Researcher: The target is the human chemokine CXCL13 (C-X-C motif chemokine 13): VLEVYYTSLRCRCVQESSVFIPRRFIDRIQILPRGNGCPRKEIIVWKKNKSIVCVDPQAEWIQRMMEVLRKRSSSTLPVPVFKRKIP

The starting design is an antibody Fv: VH: EVQLLESGGGLVQPGGSLRLSCAASGFTFINYEMSWVRQAPGKGLEWVSSIARYSGKTYYADSVKGRFTISRDNSKNTLYLQMNSLRAEDTAVYYCARKGLFTSSSPYDGDVWGQGTTVTVSS VL: QAVLTQPASLSASPGASASLTCTLRSGIDVDFLSVYWYQQKPGSPPQYLLRYLSDSLKQQGSGVPSRFSGSKDASANAGILLISGLQSEDEADYYCMIYDGHNMVFGGGTKLTVL

Co-folded model of the target and the binder:
Amino acid sequence: VLEVYYTSLRCRCVQESSVFIPRRFIDRIQILPRGNGCPRKEIIVWKKNKSIVCVDPQAEWIQRMMEVLRKRSSSTLPVPVFKRKIP
Amino acid sequence: EVQLLESGGGLVQPGGSLRLSCAASGFTFINYEMSWVRQAPGKGLEWVSSIARYSGKTYYADSVKGRFTISRDNSKNTLYLQMNSLRAEDTAVYYCARKGLFTSSSPYDGDVWGQGTTVTVSS
Amino acid sequence: QAVLTQPASLSASPGASASLTCTLRSGIDVDFLSVYWYQQKPGSPPQYLLRYLSDSLKQQGSGVPSRFSGSKDASANAGILLISGLQSEDEADYYCMIYDGHNMVFGGGTKLTVL
Repeated sequence: VLEVYYTSLRCRCVQESSVFIPRRFIDRIQILPRGNGCPRKEIIVWKKNKSIVCVDPQAEWIQRMMEVLRKRSSSTLPVPVFKRKIP
Repeated sequence: EVQLLESGGGLVQPGGSLRLSCAASGFTFINYEMSWVRQAPGKGLEWVSSIARYSGKTYYADSVKGRFTISRDNSKNTLYLQMNSLRAEDTAVYYCARKGLFTSSSPYDGDVWGQGTTVTVSS
Repeated sequence: QAVLTQPASLSASPGASASLTCTLRSGIDVDFLSVYWYQQKPGSPPQYLLRYLSDSLKQQGSGVPSRFSGSKDASANAGILLISGLQSEDEADYYCMIYDGHNMVFGGGTKLTVL
């Protein structure tokens, strides 16, 4: 199936937020690497209340949270992280 | 070299308007969140406004909401602050600031502040 | 509404160390926030010193000597600026800052006197 790329960027996120989201509210974190018509990395947080937040990859809290989750994967049920998910 | 140069400050009467500019050079401007921070004479630092990278979504301190408008022209690498309905308490040095890229440890991707431009609001 | 509290003043001797604290009062754990530090001398703009999130996620400002370093006190929910080997030119006002989302929140500043 042919996928058509536009002259515009094919990024999923229009606006990005740096607002802290406590771990207890997060269902999963989706990481979209650069590519497929988007020149930038995107981080999408799926909240337990079913809302979706595009998080600025430069937000300090998300980088720290991923660092903490990586170090503690064996001691707690971590928040799931997915590299790519197409809705 | 990364540089931020503010201009447009001056003396203005209460109720007047000024437009501040910040010329940016030495970096890919659209990739960075930008802010205005002010310092009244003899006082500490106070955040005024920010504008997000890419989308350009804007954020304001309560003290300036409805009176100040931050904007950016990515084609000219320039940040703006339109200040309307100025009050004496808006008297300050206004700094342009670039938020550093957190995922880089390079000093060239860190925070950068300009030298400031002085706004004086008095009758 | 995040609030950063700094002591108003601190004195220390040349060659000693100074530990400047920056206490965050908010629903946010300081462990998830970079604490930014700035030095300001009279008549000059603030100069960025460093930011500290963790030992692996930190940044020294351009030209800032390694005797300036950041850390955190988790029990106090505070950021710390350590200045070792104090020199007379370190006498200045020091501000901490955090991002609360897109808002910059500054502490009130600490005047460091080197005697």

How does it sit, numbering sequentially along the heavy chain (HC), light chain (LC) and target?

Modeller: All the structures and outcomes here are computed, not measured. The HC's third loop lies against target Gln58, Glu60 and Gln63, while HC Arg53 pairs with target Asp56. The LC covers a target helix, with LC Tyr36 hydrogen bonding to Glu60, LC Asp31 pairing with Arg64, and LC Ser54 and Ser56 reaching Glu67. LC Phe32 rests among target Phe20, Arg64 and Met65. This design is the template until a variant improves on it.

Researcher: What happens with HC lysine 57 to asparagine and HC threonine 103 to aspartate?

Modeller: Predicted binding is about the same, so the template stays. HC position 57 only grazes target Gln15 either way. HC Asp103 still hydrogen bonds to target Gln58, but gives up threonine's backbone bond and its packing against Gln58 and Gln63.

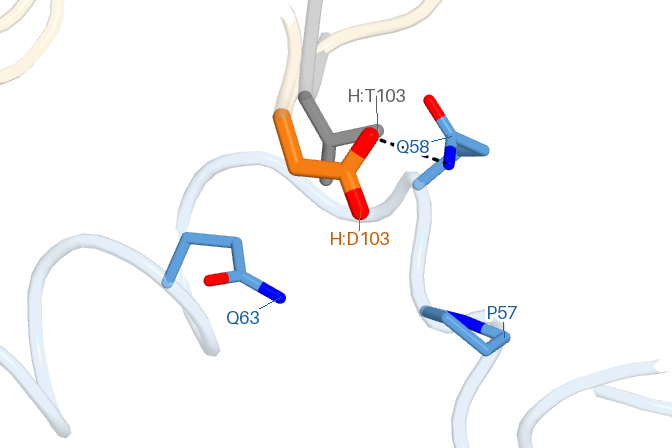
HC threonine 103 (gray) to aspartate (orange), with target Pro57, Gln58 and Gln63 in blue. Here and below, any dashes link polar atoms that lie close in one sampled model; the text follows the consensus of the predictions, so the two can differ.

Researcher: And LC aspartate 31 to glutamine with LC glycine 101 to leucine?

Modeller: That pair is predicted to weaken binding. LC Asp31 has a salt bridge to target Arg64 that neutral glutamine cannot make, and leucine adds bulk near target Ser18 and Val19. Either could matter, but the variant cannot be placed reliably on the target.

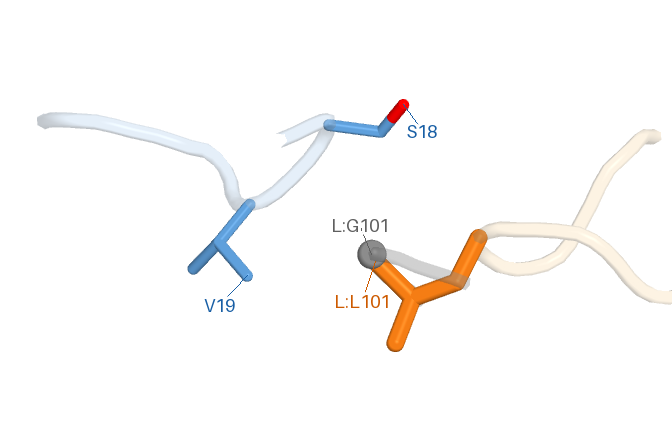
LC glycine 101 to leucine, beside target Ser18 and Val19.

Researcher: What about HC arginine 53 to asparagine, HC tyrosine 54 to glutamine and LC glycine 101 to histidine?

Modeller: They are predicted to weaken binding greatly. The swaps remove the charge that pairs with target Asp56 and the ring lying against target Arg40, and enlarge a residue near target Ser18. The new pose is uncertain, so I cannot divide the blame.

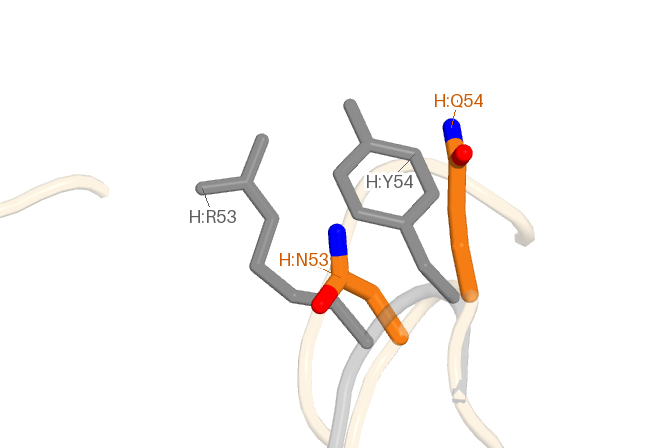
HC arginine 53 to asparagine and tyrosine 54 to glutamine, with the old binder laid onto the new pose.

Researcher: How does LC phenylalanine 32 to tyrosine fare?

Modeller: It is predicted to weaken binding, though with some doubt. The ring keeps target Phe20, Arg64 and Met65 and adds Trp61, while LC His102 loses its hydrogen bond to the target Ser18 backbone. A hydroxyl may be awkward to bury in this largely nonpolar patch.

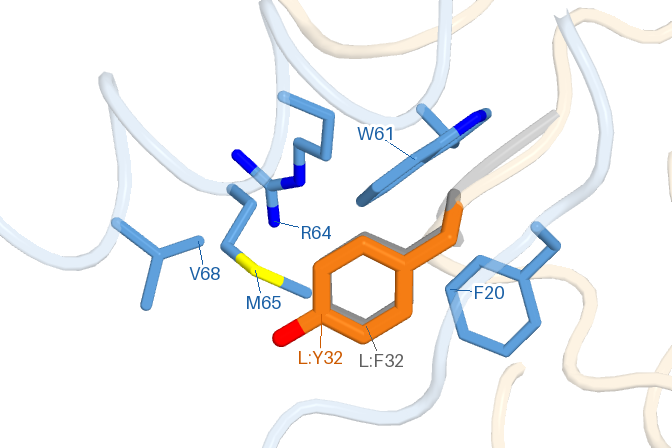
LC phenylalanine 32 to tyrosine, among target Phe20, Trp61, Arg64, Met65 and Val68.

Researcher: Take LC isoleucine 28 to leucine with LC histidine 102 to asparagine.

Modeller: Binding is predicted to weaken. In the template, LC Ile28 leans on target Phe20, and LC His102 touches and hydrogen bonds to target Ser18. Reshaping them may loosen that edge, but the variant's pose is too uncertain to tell.

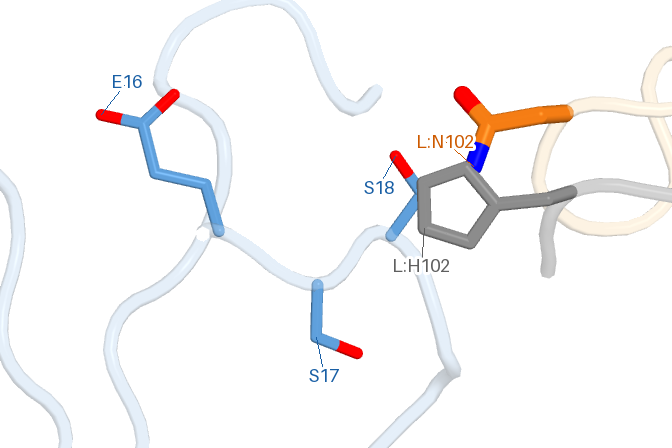
LC histidine 102 to asparagine, near target Glu16, Ser17 and Ser18.

Researcher: Suppose HC threonine 103 to aspartate comes with LC phenylalanine 32 to aspartate.

Modeller: Predicted binding hardly moves, and the starting design remains the template. HC Asp103 again bonds to target Gln58, while LC Asp32 loses the ring's contacts altogether. New contacts elsewhere, including a hydrogen bond from LC Ser56 to target Lys71, may compensate.

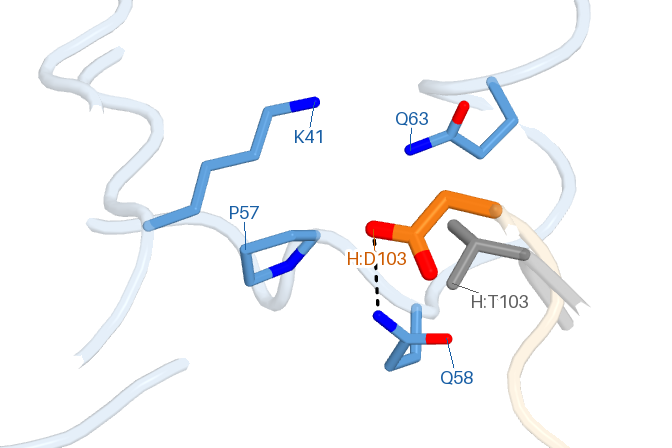
HC threonine 103 to aspartate, with target Lys41, Pro57, Gln58 and Gln63.

Researcher: What about HC lysine 99 to arginine and HC leucine 101 to aspartate?

Modeller: This variant is predicted to strengthen binding and becomes the template. HC Lys99 only brushes target Ser18, whereas arginine forms a salt bridge with target Glu60. HC Asp101 stays against target Gln58 and adds a hydrogen bond, although HC Phe102 and Thr103 lose theirs to that residue. Arginine's reach and aspartate's polarity plausibly suit this polar surface, but neither swap can take the credit alone.

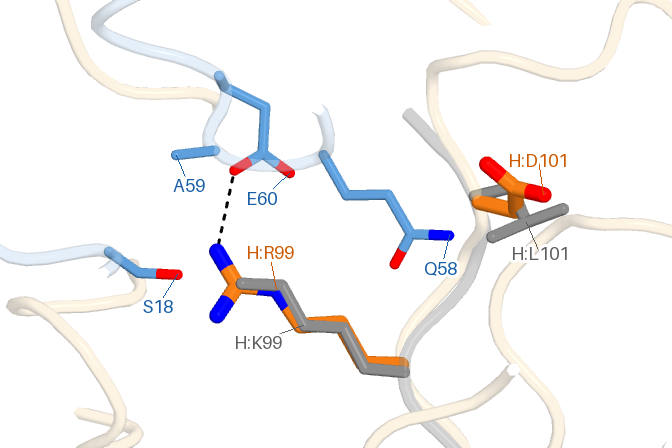
HC lysine 99 to arginine and leucine 101 to aspartate, with target Ser18, Gln58, Ala59 and Glu60.

Researcher: And HC tyrosine 54 to glycine, HC phenylalanine 102 to tyrosine and LC histidine 102 to asparagine?

Modeller: Together they are predicted to weaken binding sharply. The old side chains meet target Arg40, Glu60 and Ser18, respectively, and no dependable pose shows what replaces those contacts. Glycine removes a side chain and may loosen its loop, but the cause is unresolved.

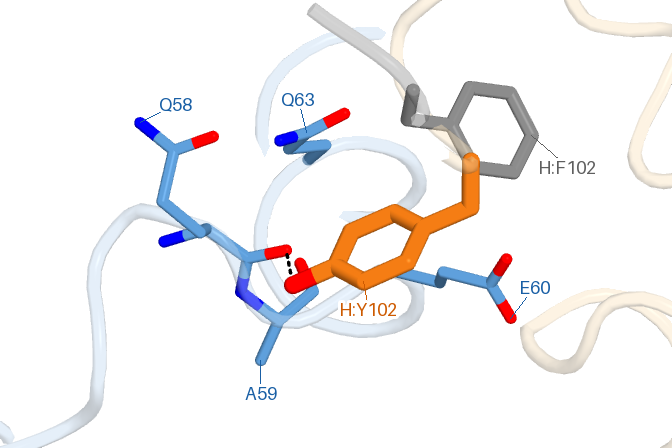
HC phenylalanine 102 to tyrosine near target Gln58, Ala59, Glu60 and Gln63, with the old binder laid onto the new pose.

Researcher: How about HC tyrosine 54 to glutamate, LC leucine 53 to threonine and LC glycine 101 to glutamine?

Modeller: They leave predicted binding essentially unchanged and are not kept. HC Glu54 lets go of target Arg40, and the smaller LC Thr53 keeps target Arg64 but loses Glu60. LC Gln101 now reaches target Val19, so gains and losses may cancel.

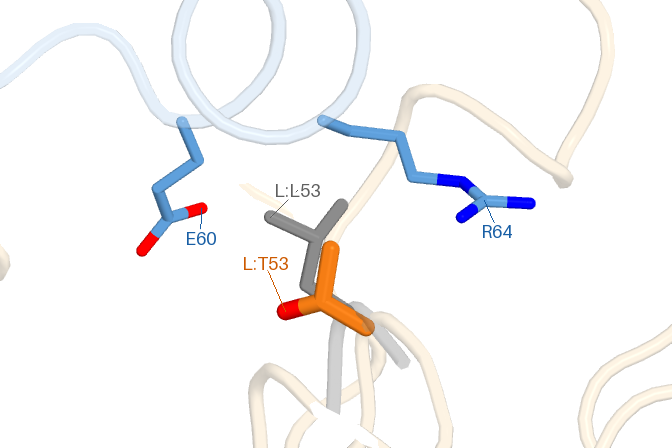
LC leucine 53 to threonine, beside target Glu60 and Arg64.

Researcher: What does LC serine 56 to histidine do?

Modeller: It is predicted to weaken binding. Both residues hydrogen bond to target Glu67, so the local contact doesn't explain it. Farther away, HC Arg53 loses its salt bridges to target Glu16 and Asp56, which suggests the bulkier ring shifts the fit.

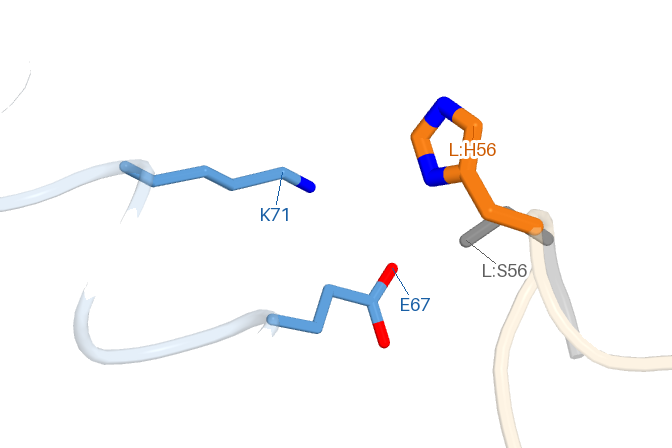
LC serine 56 to histidine, near target Glu67 and Lys71.

Researcher: Consider HC phenylalanine 102 to tyrosine, LC tyrosine 36 to arginine and LC serine 56 to asparagine.

Modeller: These are predicted to strengthen binding greatly, and all three enter the template. LC Arg36 replaces a hydrogen bond to target Glu60 with a salt bridge, so arginines from both chains now meet that carboxylate. HC Tyr102 still rests on Glu60, and LC Asn56 still bonds to target Glu67, while LC His102 leaves target Ser18. The added charge pairing is a plausible cause, though the swaps are not separated.

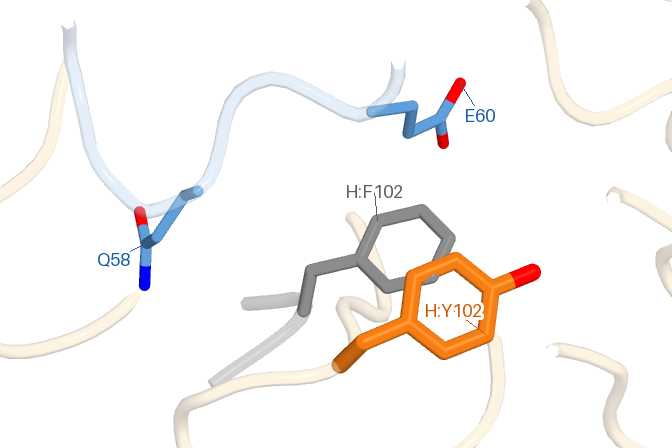
HC phenylalanine 102 to tyrosine, beside target Gln58 and Glu60.

Researcher: And LC phenylalanine 32 to tryptophan?

Modeller: The swap is predicted to strengthen binding and joins the template. Like phenylalanine in this setting, tryptophan nestles among target Phe20, Trp61, Arg64 and Met65, with a hydrogen bond between its backbone and that of Trp61. With the partners unchanged, the larger ring probably covers the patch more fully. HC Arg99 also settles against target Gln58, and HC Thr103 against target Pro57.

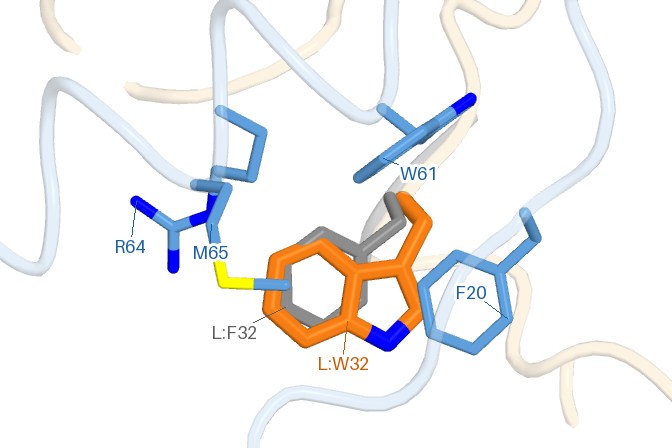
LC phenylalanine 32 to tryptophan, among target Phe20, Trp61, Arg64 and Met65.

Researcher: What about HC tyrosine 54 to proline?

Modeller: Binding is predicted to weaken slightly. Tyrosine lies against target Arg40, whereas proline makes no lasting contact. The small cost suggests that this contact contributes only modestly, which fits its loss in the earlier glutamate variant.

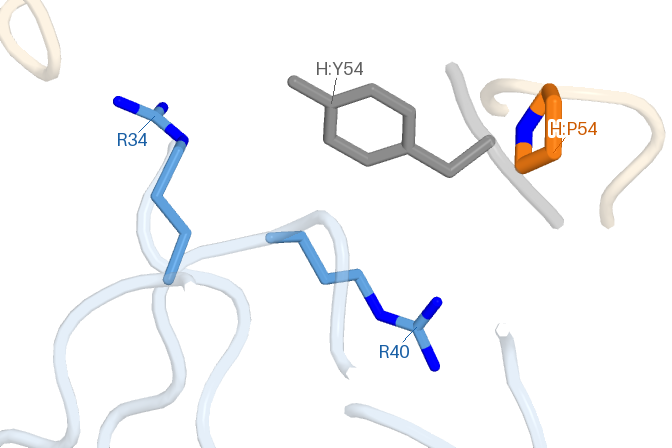
HC tyrosine 54 to proline, with target Arg34 and Arg40.

Researcher: How do HC arginine 99 to lysine and LC tryptophan 32 to tyrosine fare?

Modeller: They are predicted to weaken binding by a wide margin. HC Lys99 keeps the charge but only skims target Gln58 and Glu60, losing arginine's salt bridge and its bond to the Gln58 backbone. LC Tyr32 keeps tryptophan's partners with a smaller ring. Both changes may contribute.

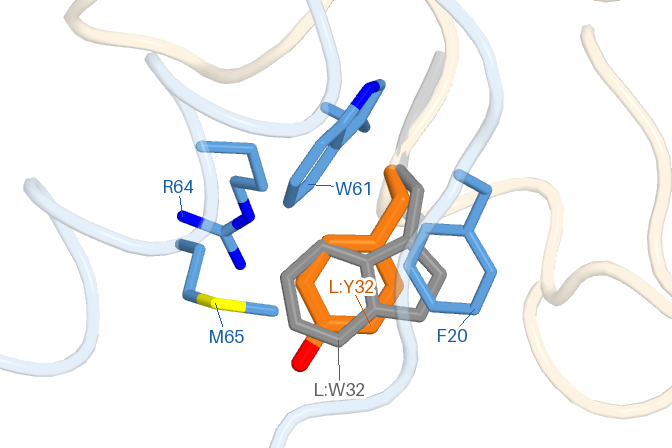
LC tryptophan 32 to tyrosine, among target Phe20, Trp61, Arg64 and Met65.

Researcher: Take HC phenylalanine 29 to isoleucine, HC tyrosine 102 to serine and LC valine 35 to isoleucine.

Modeller: That variant is predicted to weaken binding. HC Ser102 still touches target Glu60 and gains a bond to the Gln58 backbone, but loses the ring's contact with Gln63. The other two positions have no steady hold on the target before or after, so any effect from them is presumably through loop shape.

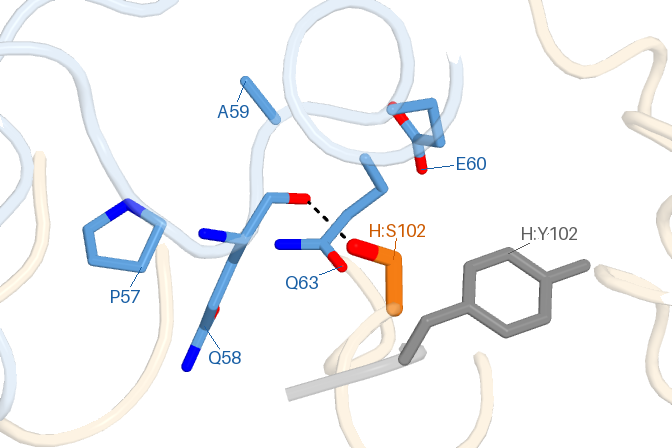
HC tyrosine 102 to serine, with target Pro57, Gln58, Ala59, Glu60 and Gln63.

Researcher: And HC aspartate 101 to asparagine with LC tryptophan 32 to tyrosine?

Modeller: The pair is predicted to weaken binding. HC Asn101 retains the hydrogen bond to target Gln58 but not the close packing. LC Tyr32 stays in its patch, this time without the backbone bond to target Trp61. Even similar side chains may fit less snugly here.

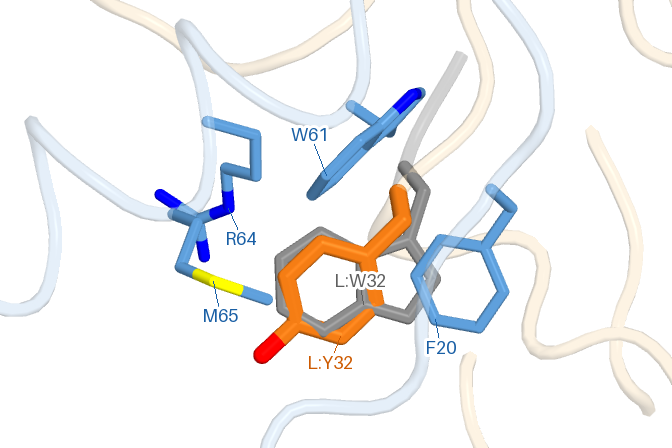
LC tryptophan 32 to tyrosine, beside target Phe20, Trp61, Arg64 and Met65.

Researcher: What about HC arginine 99 to lysine with HC aspartate 101 to leucine?

Modeller: Restoring those starting residues is predicted to weaken binding. HC Lys99 does form a salt bridge with target Glu60 here, and HC Leu101 touches target Gln58, but neither hydrogen bonds to Gln58. I infer that arginine and aspartate offer more than the charge pairing alone.

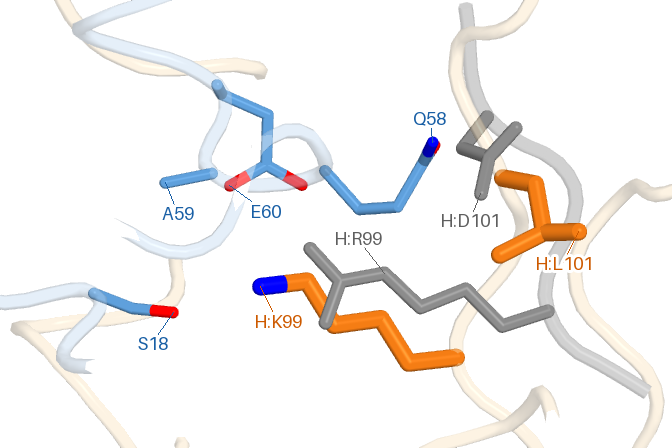
HC arginine 99 to lysine and aspartate 101 to leucine, with target Ser18, Gln58, Ala59 and Glu60.

Researcher: And HC arginine 99 to lysine, LC tryptophan 32 to tyrosine and LC arginine 36 to tyrosine?

Modeller: Binding is predicted to weaken greatly. HC Lys99 and LC Tyr36 only graze target Glu60, where the arginines form salt bridges, and LC Tyr32 loses the backbone bond to target Trp61. This fits Glu60 being an anchor, although the smaller ring may share the blame.

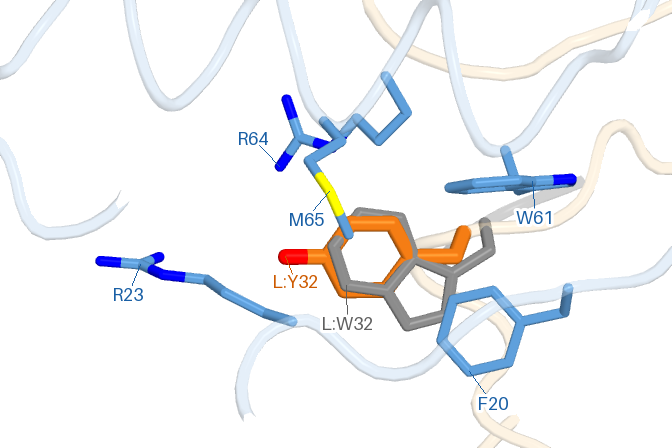
LC tryptophan 32 to tyrosine, with target Phe20, Arg23, Trp61, Arg64 and Met65.

Researcher: Which design comes out best overall?

Modeller: The template carrying HC Arg99, Asp101 and Tyr102 with LC Trp32, Arg36 and Asn56. Together these swaps are predicted to strengthen binding greatly over the start, and the interface is modelled with confidence.

Its sequence is: VH: EVQLLESGGGLVQPGGSLRLSCAASGFTFINYEMSWVRQAPGKGLEWVSSIARYSGKTYYADSVKGRFTISRDNSKNTLYLQMNSLRAEDTAVYYCARRGDYTSSSPYDGDVWGQGTTVTVSS VL: QAVLTQPASLSASPGASASLTCTLRSGIDVDWLSVRWYQQKPGSPPQYLLRYLSDNLKQQGSGVPSRFSGSKDASANAGILLISGLQSEDEADYYCMIYDGHNMVFGGGTKLTVL

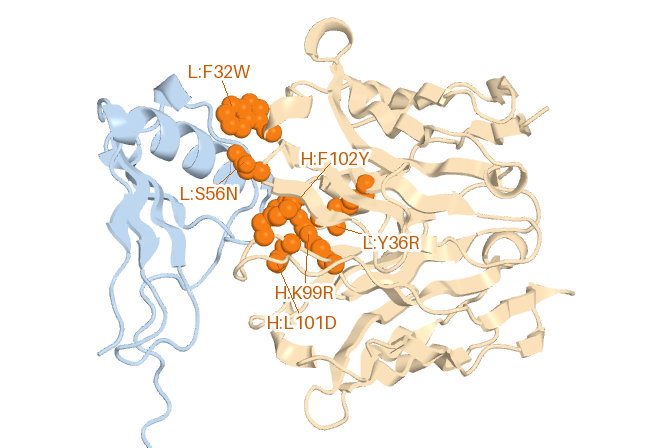
The final complex, with the target pale blue, the binder pale orange and the side chains that differ from the start as orange spheres.

Researcher: So what does this target want from a binder?

Modeller: The predictions favor arginines at HC 99 and LC 36 around target Glu60, with aspartate at HC 101 hydrogen bonding to target Gln58 and an aromatic ring at HC 102 lying across target Glu60 and Gln63. Those preferences come from combined swaps. The one gain traced to a single swap is tryptophan at LC 32, a broad ring over target Phe20, Trp61, Arg64 and Met65. Along the helix, the favored design keeps LC Asp31 opposite target Arg64 and small polar residues, LC Ser54 and Asn56, at target Glu67. Tyrosine at HC 54 seems a modest help against target Arg40.

The predictions disfavor histidine at LC 56, probably tyrosine at LC 32, and, mildly, proline at HC 54. They also go against combinations that return HC 99 to lysine or shrink HC 102 to serine. Keeping a charge or a hydrogen bond does not by itself preserve predicted binding, because the side chain's reach and shape appear to matter too.